Tuning a minibinder against a DUF7832 domain-containing protein

A site that mixes charged side chains, hydrophobic patches and an exposed strand asks a binder to pair charges, cover nonpolar surface and satisfy backbone hydrogen bonds all at once. The target here, a DUF7832 domain-containing protein from Gammaproteobacteria, poses this problem. All structures and binding effects described are computed, and none has been measured.

Target sequence: MMSEVYATVQFGREQDNTQLLGVIVAFLASRDLLDNVLVARHGSAVARLKMQDLKGAEFLTTVLDGELCAEHCNDLGRAFCKANLQGEAGAELAAMVADSQVQDWQLFDELLPKMSQSLRALAAPKRGLKQLAAKVLQFPTRKR

Starting 63-residue minibinder: GPPLPEILAVEAVFYPRSGWWEVDFELSNDEEIPVIYNLDGLSDEEAEEYGKELLYKYLEAEQ

Predicted starting complex, target first:
């Protein structure tokens, strides 16, 4: 049985999804949502990604062979990918990326509150609310 | 007013290039609240404590 493919890297100005997928993969690594066997096999690359020394798009293309699949994720990671690469939430994140004027780790910072909100909403279904929107409290950046 | 919810679990995550701490709280009222802030030089334990301070200030203001 083939693993479900959540996204395949596409390059080019009109179809380029490398920024969105790079941010998603970086978040998966940072929150320990990758499959344990994958992490063990590619420990150095995963460590660099978590330290933000390797971009998510580079990890996706070099370690995952350009495809983000269910087998790359643990159970919560699979739920996160479905929620954030498909359907209404996926369209919302894609729109945020399309509207953004930054790339790579600055883009990650812009999307972080939304990704964290989505993850916590998924982690809480046992309490009788399957789609509870988590509150995210974000305090000012160090700009000042 | 009603008593503030109790913290049932806490987990801190640091994003080193971004400089963000994220401290995820699970509360007794079934809320899941990430608290995200930028403050350098903290241990995980210090980040959890600062995150708790920010969380309680928010919850008290909501009353």
């Amino acid at each position: 049985m083939m693993s479900e493919v959540y996204a395949t890297v596409q390059f080019g100005r009109e179809q380029d999804n490398t920024q969105l997928l790079g941010v998603i993969v970086a978040f998966l690594a940072s929150r320990d949502l990758l499959d344990n066997v994958l992490v063990a096999r590619h420990g150095s690359a995963v460590a660099r990604l978590k330290m933000q020394d390797l971009k998510g798009a580079e990890f996706l293309t070099t370690v995952l062979d350009g495809e983000l699949c269910a087998e790359h994720c643990n159970d919560l990671g699979r739920a996160f990918c479905k929620a954030n690469l498909q359907g209404e939430a996926g369209a919302e994140l894609a729109a945020m990326v399309a509207d953004s004027q930054v790339q790579d780790w600055q883009l990650f910072d812009e999307l972080l509150p939304k990704m964290s909100q989505s993850l916590r909403a998924l982690a809480a279904p046992k309490r009788g609310l399957k789609q509870l929107a988590a509150k995210v409290l974000q305090f000012p950046t160090r700009k000042r | 007013g009603p008593p503030l919810p109790e913290i049932l679990a806490v987990e801190a995550v640091f994003y080193p290039r971004s400089g963000w701490w994220e401290v995820d709280f699970e509360l007794s009222n079934d809320e899941e609240i990430p608290v995200i802030y930028n403050l350098d030089g903290l241990s995980d334990e210090e980040a959890e404590e600062y995150g708790k301070e920010l969380l309680y200030k928010y919850l008290e203001a909501e009353q």

Each variant is made from the template, meaning the best design so far. Mutated residues belong to the binder, and the partners they touch belong to the target.

The first variant combines S18P and E22Q. Loop residue Ser18 hydrogen-bonds to Gln52 and Asp109, while Glu22, on strand 2, forms a salt bridge with Arg31 and a hydrogen bond with Ser116. The pair is predicted to weaken binding greatly, and no reliable complex emerges. Proline may constrain the loop, or the lost charge may matter.

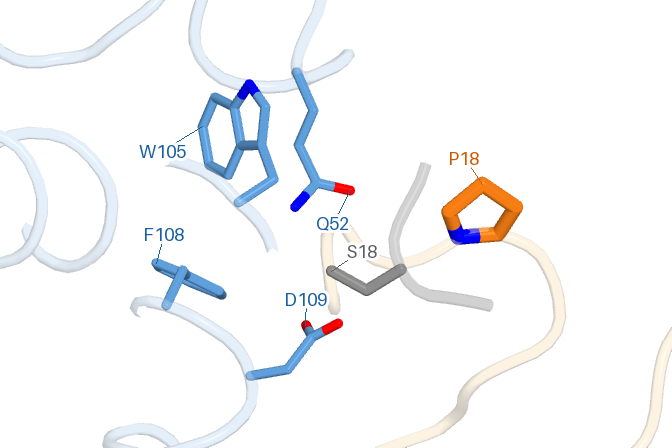
S18P, laid onto the template's pose, with the old side chain gray, the new one orange and target Gln52, Trp105 and Asp109 blue. Each close-up shows one of several predicted models, with close polar atoms joined by dashes; the text follows the consensus of the predictions, so the two can differ.

I36L alters a strand 3 residue that lies against Pro113, Val136 and Gln138 and pairs its backbone with Leu137 and Phe139. The prediction is essentially unchanged, so the template stays. Leucine keeps the backbone bonds and trades Val136 for Leu112, apparently an even exchange.

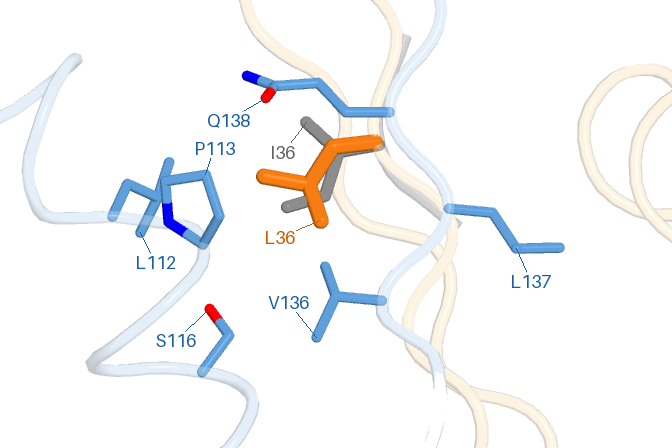
I36L beside target Leu112, Pro113, Val136 and Gln138.

E22K reverses the charge facing Arg31, and L54V shortens a helix residue resting on Phe139. This variant underperforms badly in silico, with no dependable placement. Repulsion between lysine and arginine is a plausible cause, though the valine may contribute.

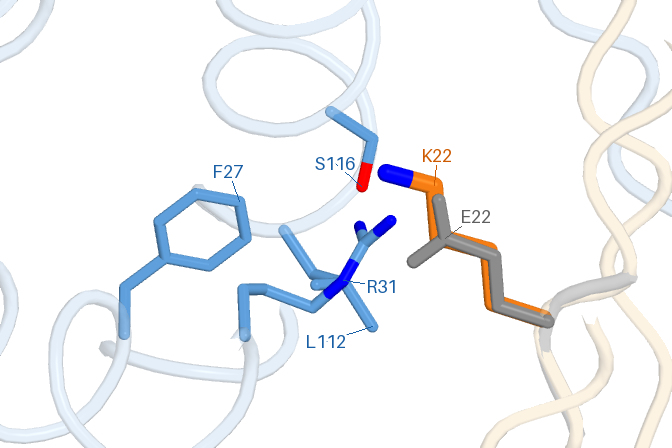
E22K, laid onto the template's pose, near target Arg31 and Ser116.

E31I replaces the strand 3 glutamate that pairs with Lys135, while L54K replaces the leucine against Phe139. The modelled interaction gets weaker. Ile31 finds no lasting partner, and Lys54 still touches Phe139. The cost may lie in the lost salt bridge or in placing a charge beside a hydrophobic patch.

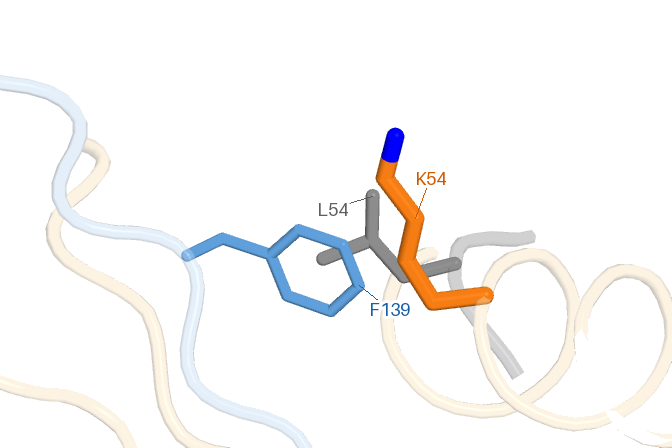
L54K beside target Phe139.

R17H changes a loop residue that contacts Gln52 and Trp105, and E31F puts a ring in place of the charge facing Lys135. The variant comes out far behind in the prediction. Its position on the target is uncertain, so contacts cannot show which mutation is responsible.

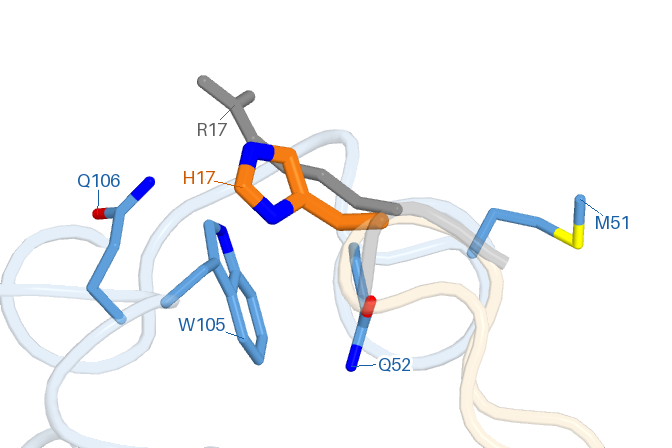
R17H near target Gln52 and Trp105.

P34Y and I36N both fall on strand 3, where Pro34 meets Ser116, Arg120 and Val136, and Ile36 meets Pro113, Val136 and Gln138. The result is far inferior by the score and lacks a trustworthy binding mode. Tyrosine may be too bulky, or asparagine too polar, for this closely packed stretch.

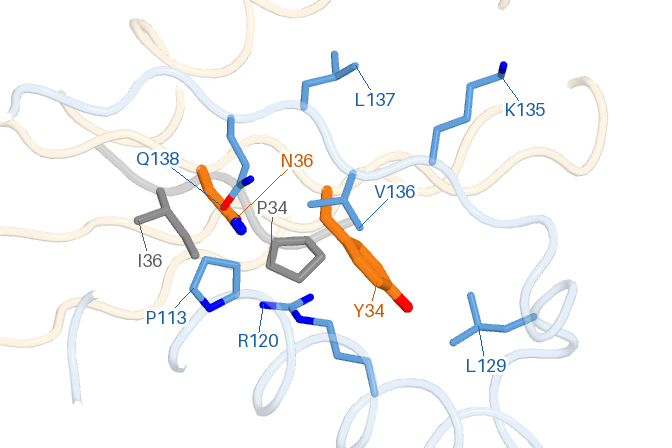
P34Y and I36N among target Pro113, Arg120, Val136 and Leu137.

L54V returns with L55Q. In the binder's helix, Leu54 covers Phe139 and Leu55 only grazes Leu137. Predicted binding weakens sharply, leaving no well-defined complex. Replacing both leucines could disturb the binder's own core as well as its interface.

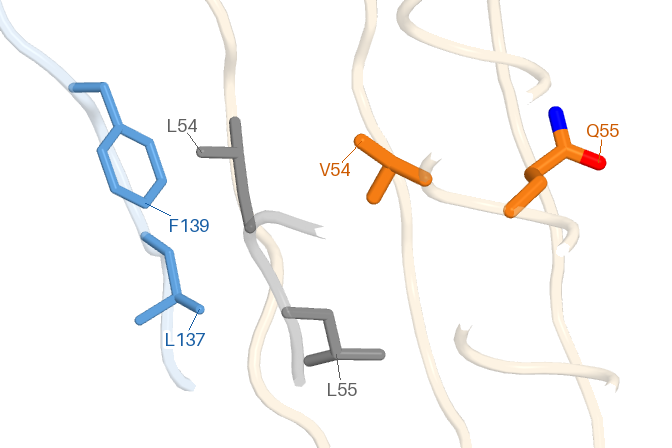
L54V and L55Q, laid onto the template's pose, near target Leu137 and Phe139.

Y15H and Y58E replace Tyr15, which reaches from strand 1 to Ser30, Phe108 and Leu112, and Tyr58, which reaches from the helix to Leu137. The variant underperforms heavily in silico and cannot be placed with confidence. Smaller, more polar side chains probably suit these largely nonpolar partners poorly.

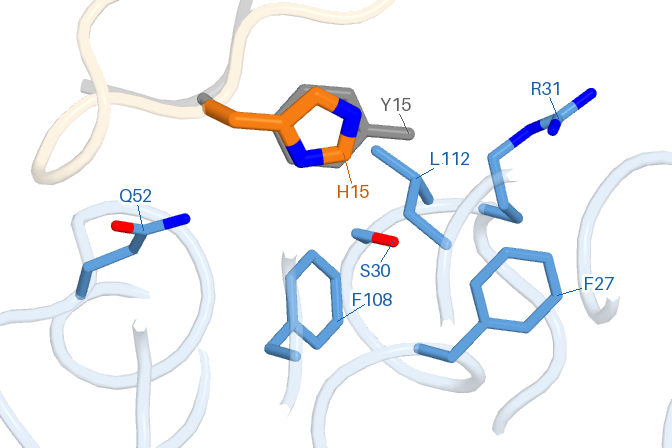
Y15H near target Ser30, Phe108 and Leu112.

Y15L offers that same patch around Phe108 an aliphatic side chain, while P16D changes the loop proline touching Met51 and Gln52. The modelled interaction gets much weaker, and its geometry is unresolved. Loss of the aromatic ring or of the loop's rigidity could account for this.

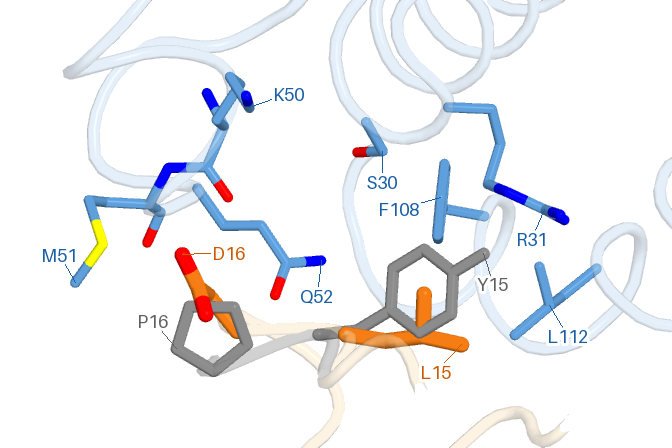
Y15L and P16D, laid onto the template's pose, near target Met51, Gln52, Phe108 and Leu112.

Y15V and Y58M put nonpolar residues where the tyrosines meet the Phe108 patch and Leu137. This pair falls far behind in the prediction, without a credible complex. Hydrophobicity alone seems insufficient at one or both positions.

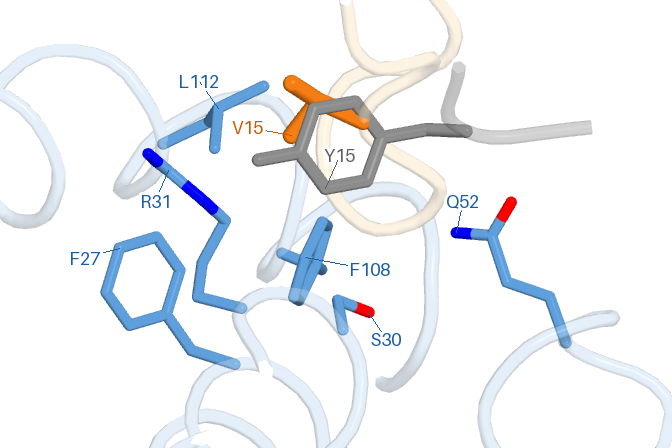
Y15V, laid onto the template's pose, near target Ser30, Phe108 and Leu112.

V35A trims a strand 3 residue touching Leu137 and Phe139, and Y58R replaces the tyrosine on Leu137. Together they are predicted to weaken binding severely. No reliable arrangement is found, perhaps because the hydrophobic face of the target strand loses its cover.

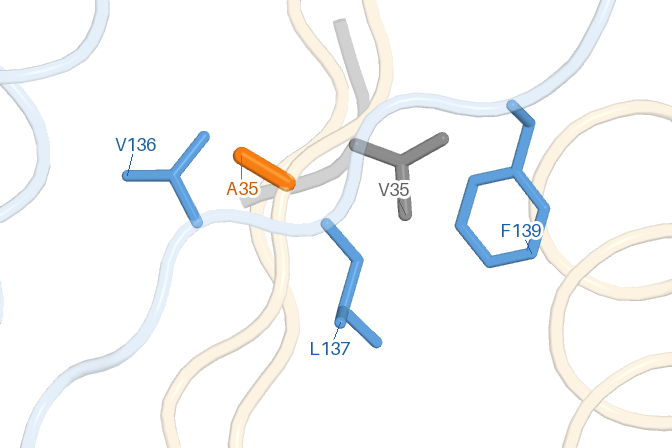
V35A beside target Leu137 and Phe139.

P34I, still on the starting template, replaces the proline that sits against Ser116, Arg120 and Val136 and pairs its backbone with Leu137. It comes out far ahead in the prediction and becomes the template. Ile34 keeps those contacts, reaches Ala134 and adds a backbone hydrogen bond to Lys135. Binder Glu32 also pairs its backbone with Lys135, although binder Asp30 loses its salt bridge to Arg127. Unlike proline, isoleucine has an amide hydrogen to donate and favors strands, which probably lets the pairing between the chains extend.

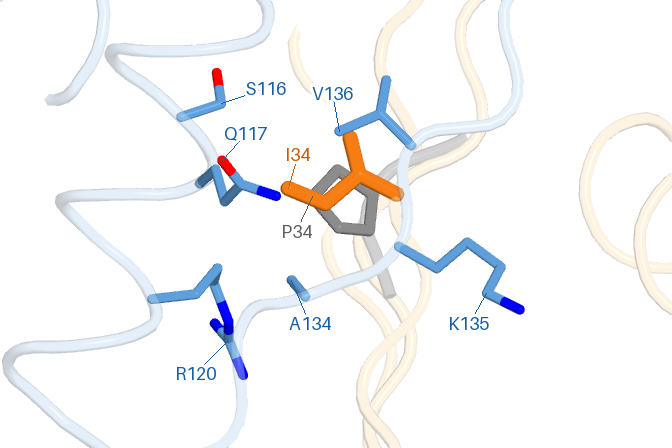
P34I among target Ser116, Arg120, Ala134, Lys135 and Val136.

V13I enlarges the strand 1 residue against Arg31. Its companion, E32A, truncates a strand 3 glutamate that touches Ala134 and forms salt bridges with Arg120 and Arg127. The variant is inferior by the score and is set aside. Ile13 still meets Arg31, and Ala32 keeps its backbone bond, but its salt bridges vanish and binder Asp24 and Ile34 no longer lie against Arg120. Poorer coverage of that arginine may be the cost, though neither mutation is isolated.

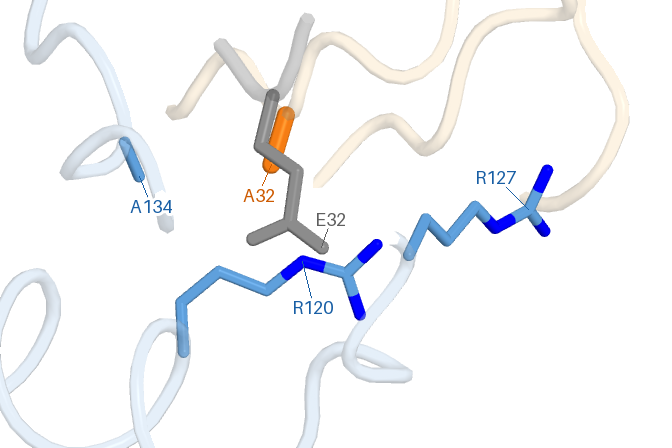
E32A near target Arg120, Arg127 and Ala134.

V13F is paired with I36L, changing the valine on Arg31 and the isoleucine on Pro113 and Gln138. The variant outperforms the template in silico, and both mutations are carried forward. Their partners are unchanged, so contacts alone do not explain the gain. An aromatic ring can interact favorably with arginine, and I36L was neutral on the earlier template, which suggests a role for Phe13 without proving it.

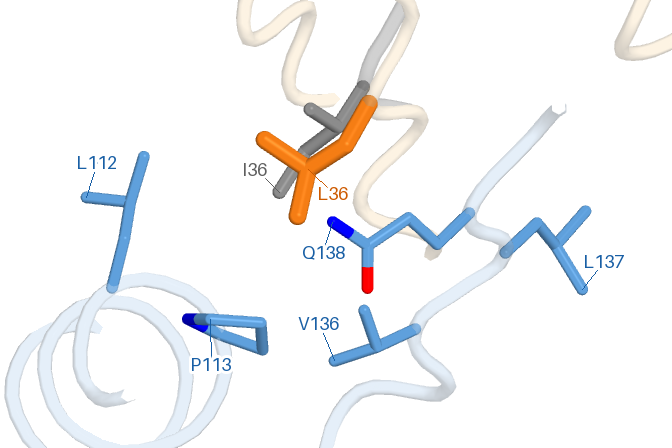
I36L beside target Pro113, Val136 and Gln138.

R17K and E26D each preserve a charge. Arg17 touches Gln52 and Trp105, while Glu26, on strand 2, only brushes Arg127. The variant is level by the score and is not retained. Lys17 keeps the same partners, and Asp26 gains a salt bridge to Arg120 without evident net benefit.

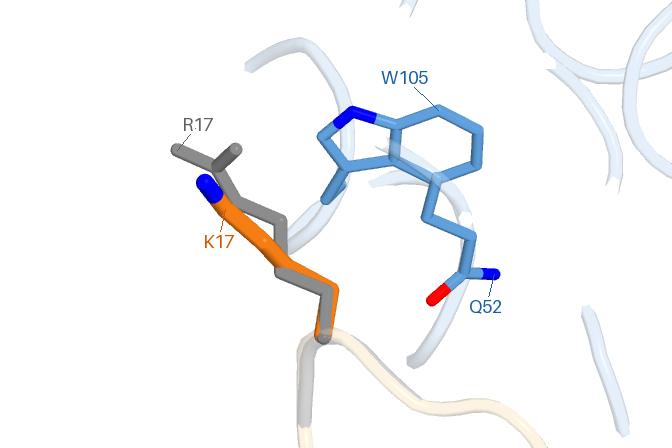
R17K beside target Gln52 and Trp105.

R17E reverses the charge next to Gln52 and Trp105, and L39I alters a strand 3 residue with no persistent target contact. Predicted binding holds about steady, and the template stays. Glu17 retains both partners and the backbone hydrogen bond to Gln52, while Ile39 remains unengaged. Charge seems to matter little at position 17.

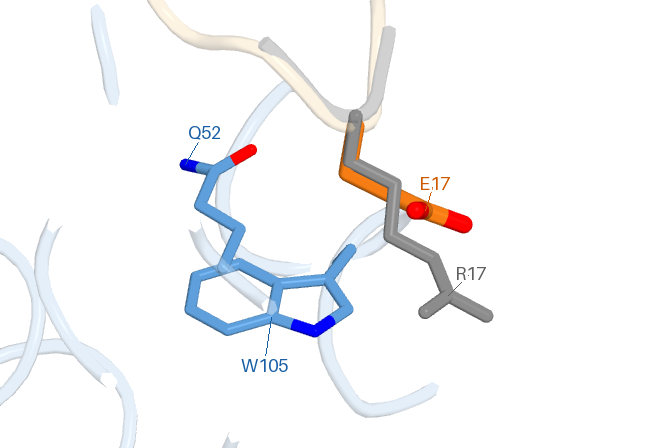
R17E beside target Gln52 and Trp105.

R17H and S18G change the arginine on Gln52 and Trp105 and the serine bonded to Asp109. The modelled interaction gets stronger, making this the template. His17 preserves the arginine's contacts, whereas Gly18 scarcely reaches the target. Elsewhere, binder Leu36 gains Val136 and binder Asn38 bonds to the backbone of Thr141, while some other contacts lapse. Glycine may let the loop settle more comfortably, but the credit belongs to the pair. Since histidine is tolerated here, E31F becomes the likelier cause of the earlier setback with R17H.

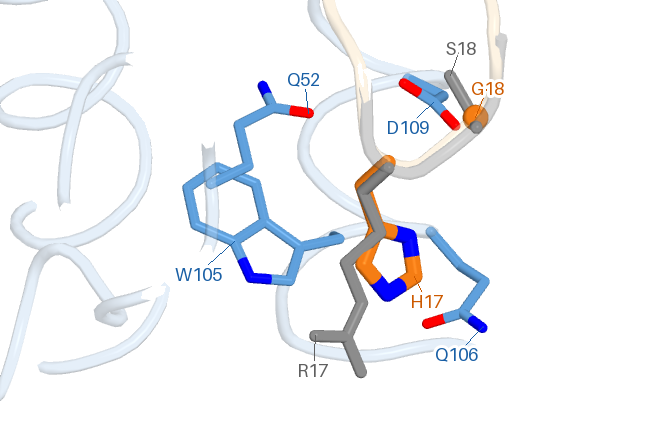
R17H and S18G near target Gln52, Trp105 and Asp109.

E32W replaces the glutamate that touches Ala134 and forms a salt bridge with Arg120. It performs about equally in silico and is not adopted. Trp32 keeps the backbone bond and lies against Arg120, Ala124 and Ala134, while binder Glu11 and Asp24 form salt bridges to Arg120. These contacts may offset the missing charge.

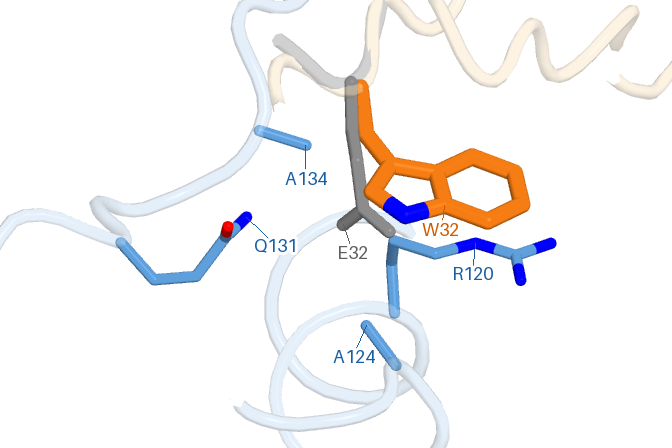
E32W among target Arg120, Ala124 and Ala134.

The best design overall carries V13F, R17H, S18G, P34I and I36L. It is far ahead of the start in the prediction, and its interface is modelled with confidence.

Final sequence: GPPLPEILAVEAFFYPHGGWWEVDFELSNDEEIIVLYNLDGLSDEEAEEYGKELLYKYLEAEQ

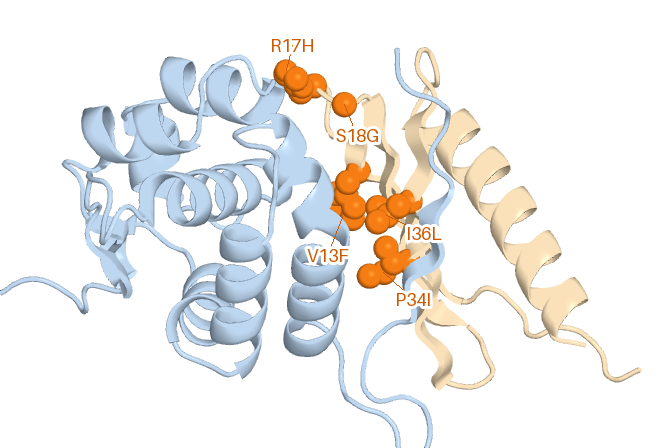
The final complex, with the target pale blue, the binder pale orange and side chains that differ from the start as orange spheres.

The predictions favor, above all, a binder strand whose positions 32, 34 and 36 pair their backbones with target Lys135, Leu137 and Phe139. Position 34 does much better with isoleucine than proline, position 36 accepts leucine or isoleucine, and position 32 accepts glutamate or tryptophan against target Arg120. Binder Ile33, Val35, Tyr37, Leu54 and Tyr58 supply nonpolar cover for target Leu137 and Phe139.

Across the target's helices, the favored binder surrounds target Arg31 with acidic Glu22 and Asp24 and aromatic Phe13, and keeps Tyr15 against target Phe108 and Leu112. Its loop tolerates varied side chains at position 17 and does best with Pro16, His17 and Gly18. Although the evidence comes from paired mutations, the predictions argue against removing the binder's acids at 22 or 31, replacing its tyrosines at 15 or 58, shrinking positions 32, 35 or 54, or putting polar side chains into its hydrophobic contacts.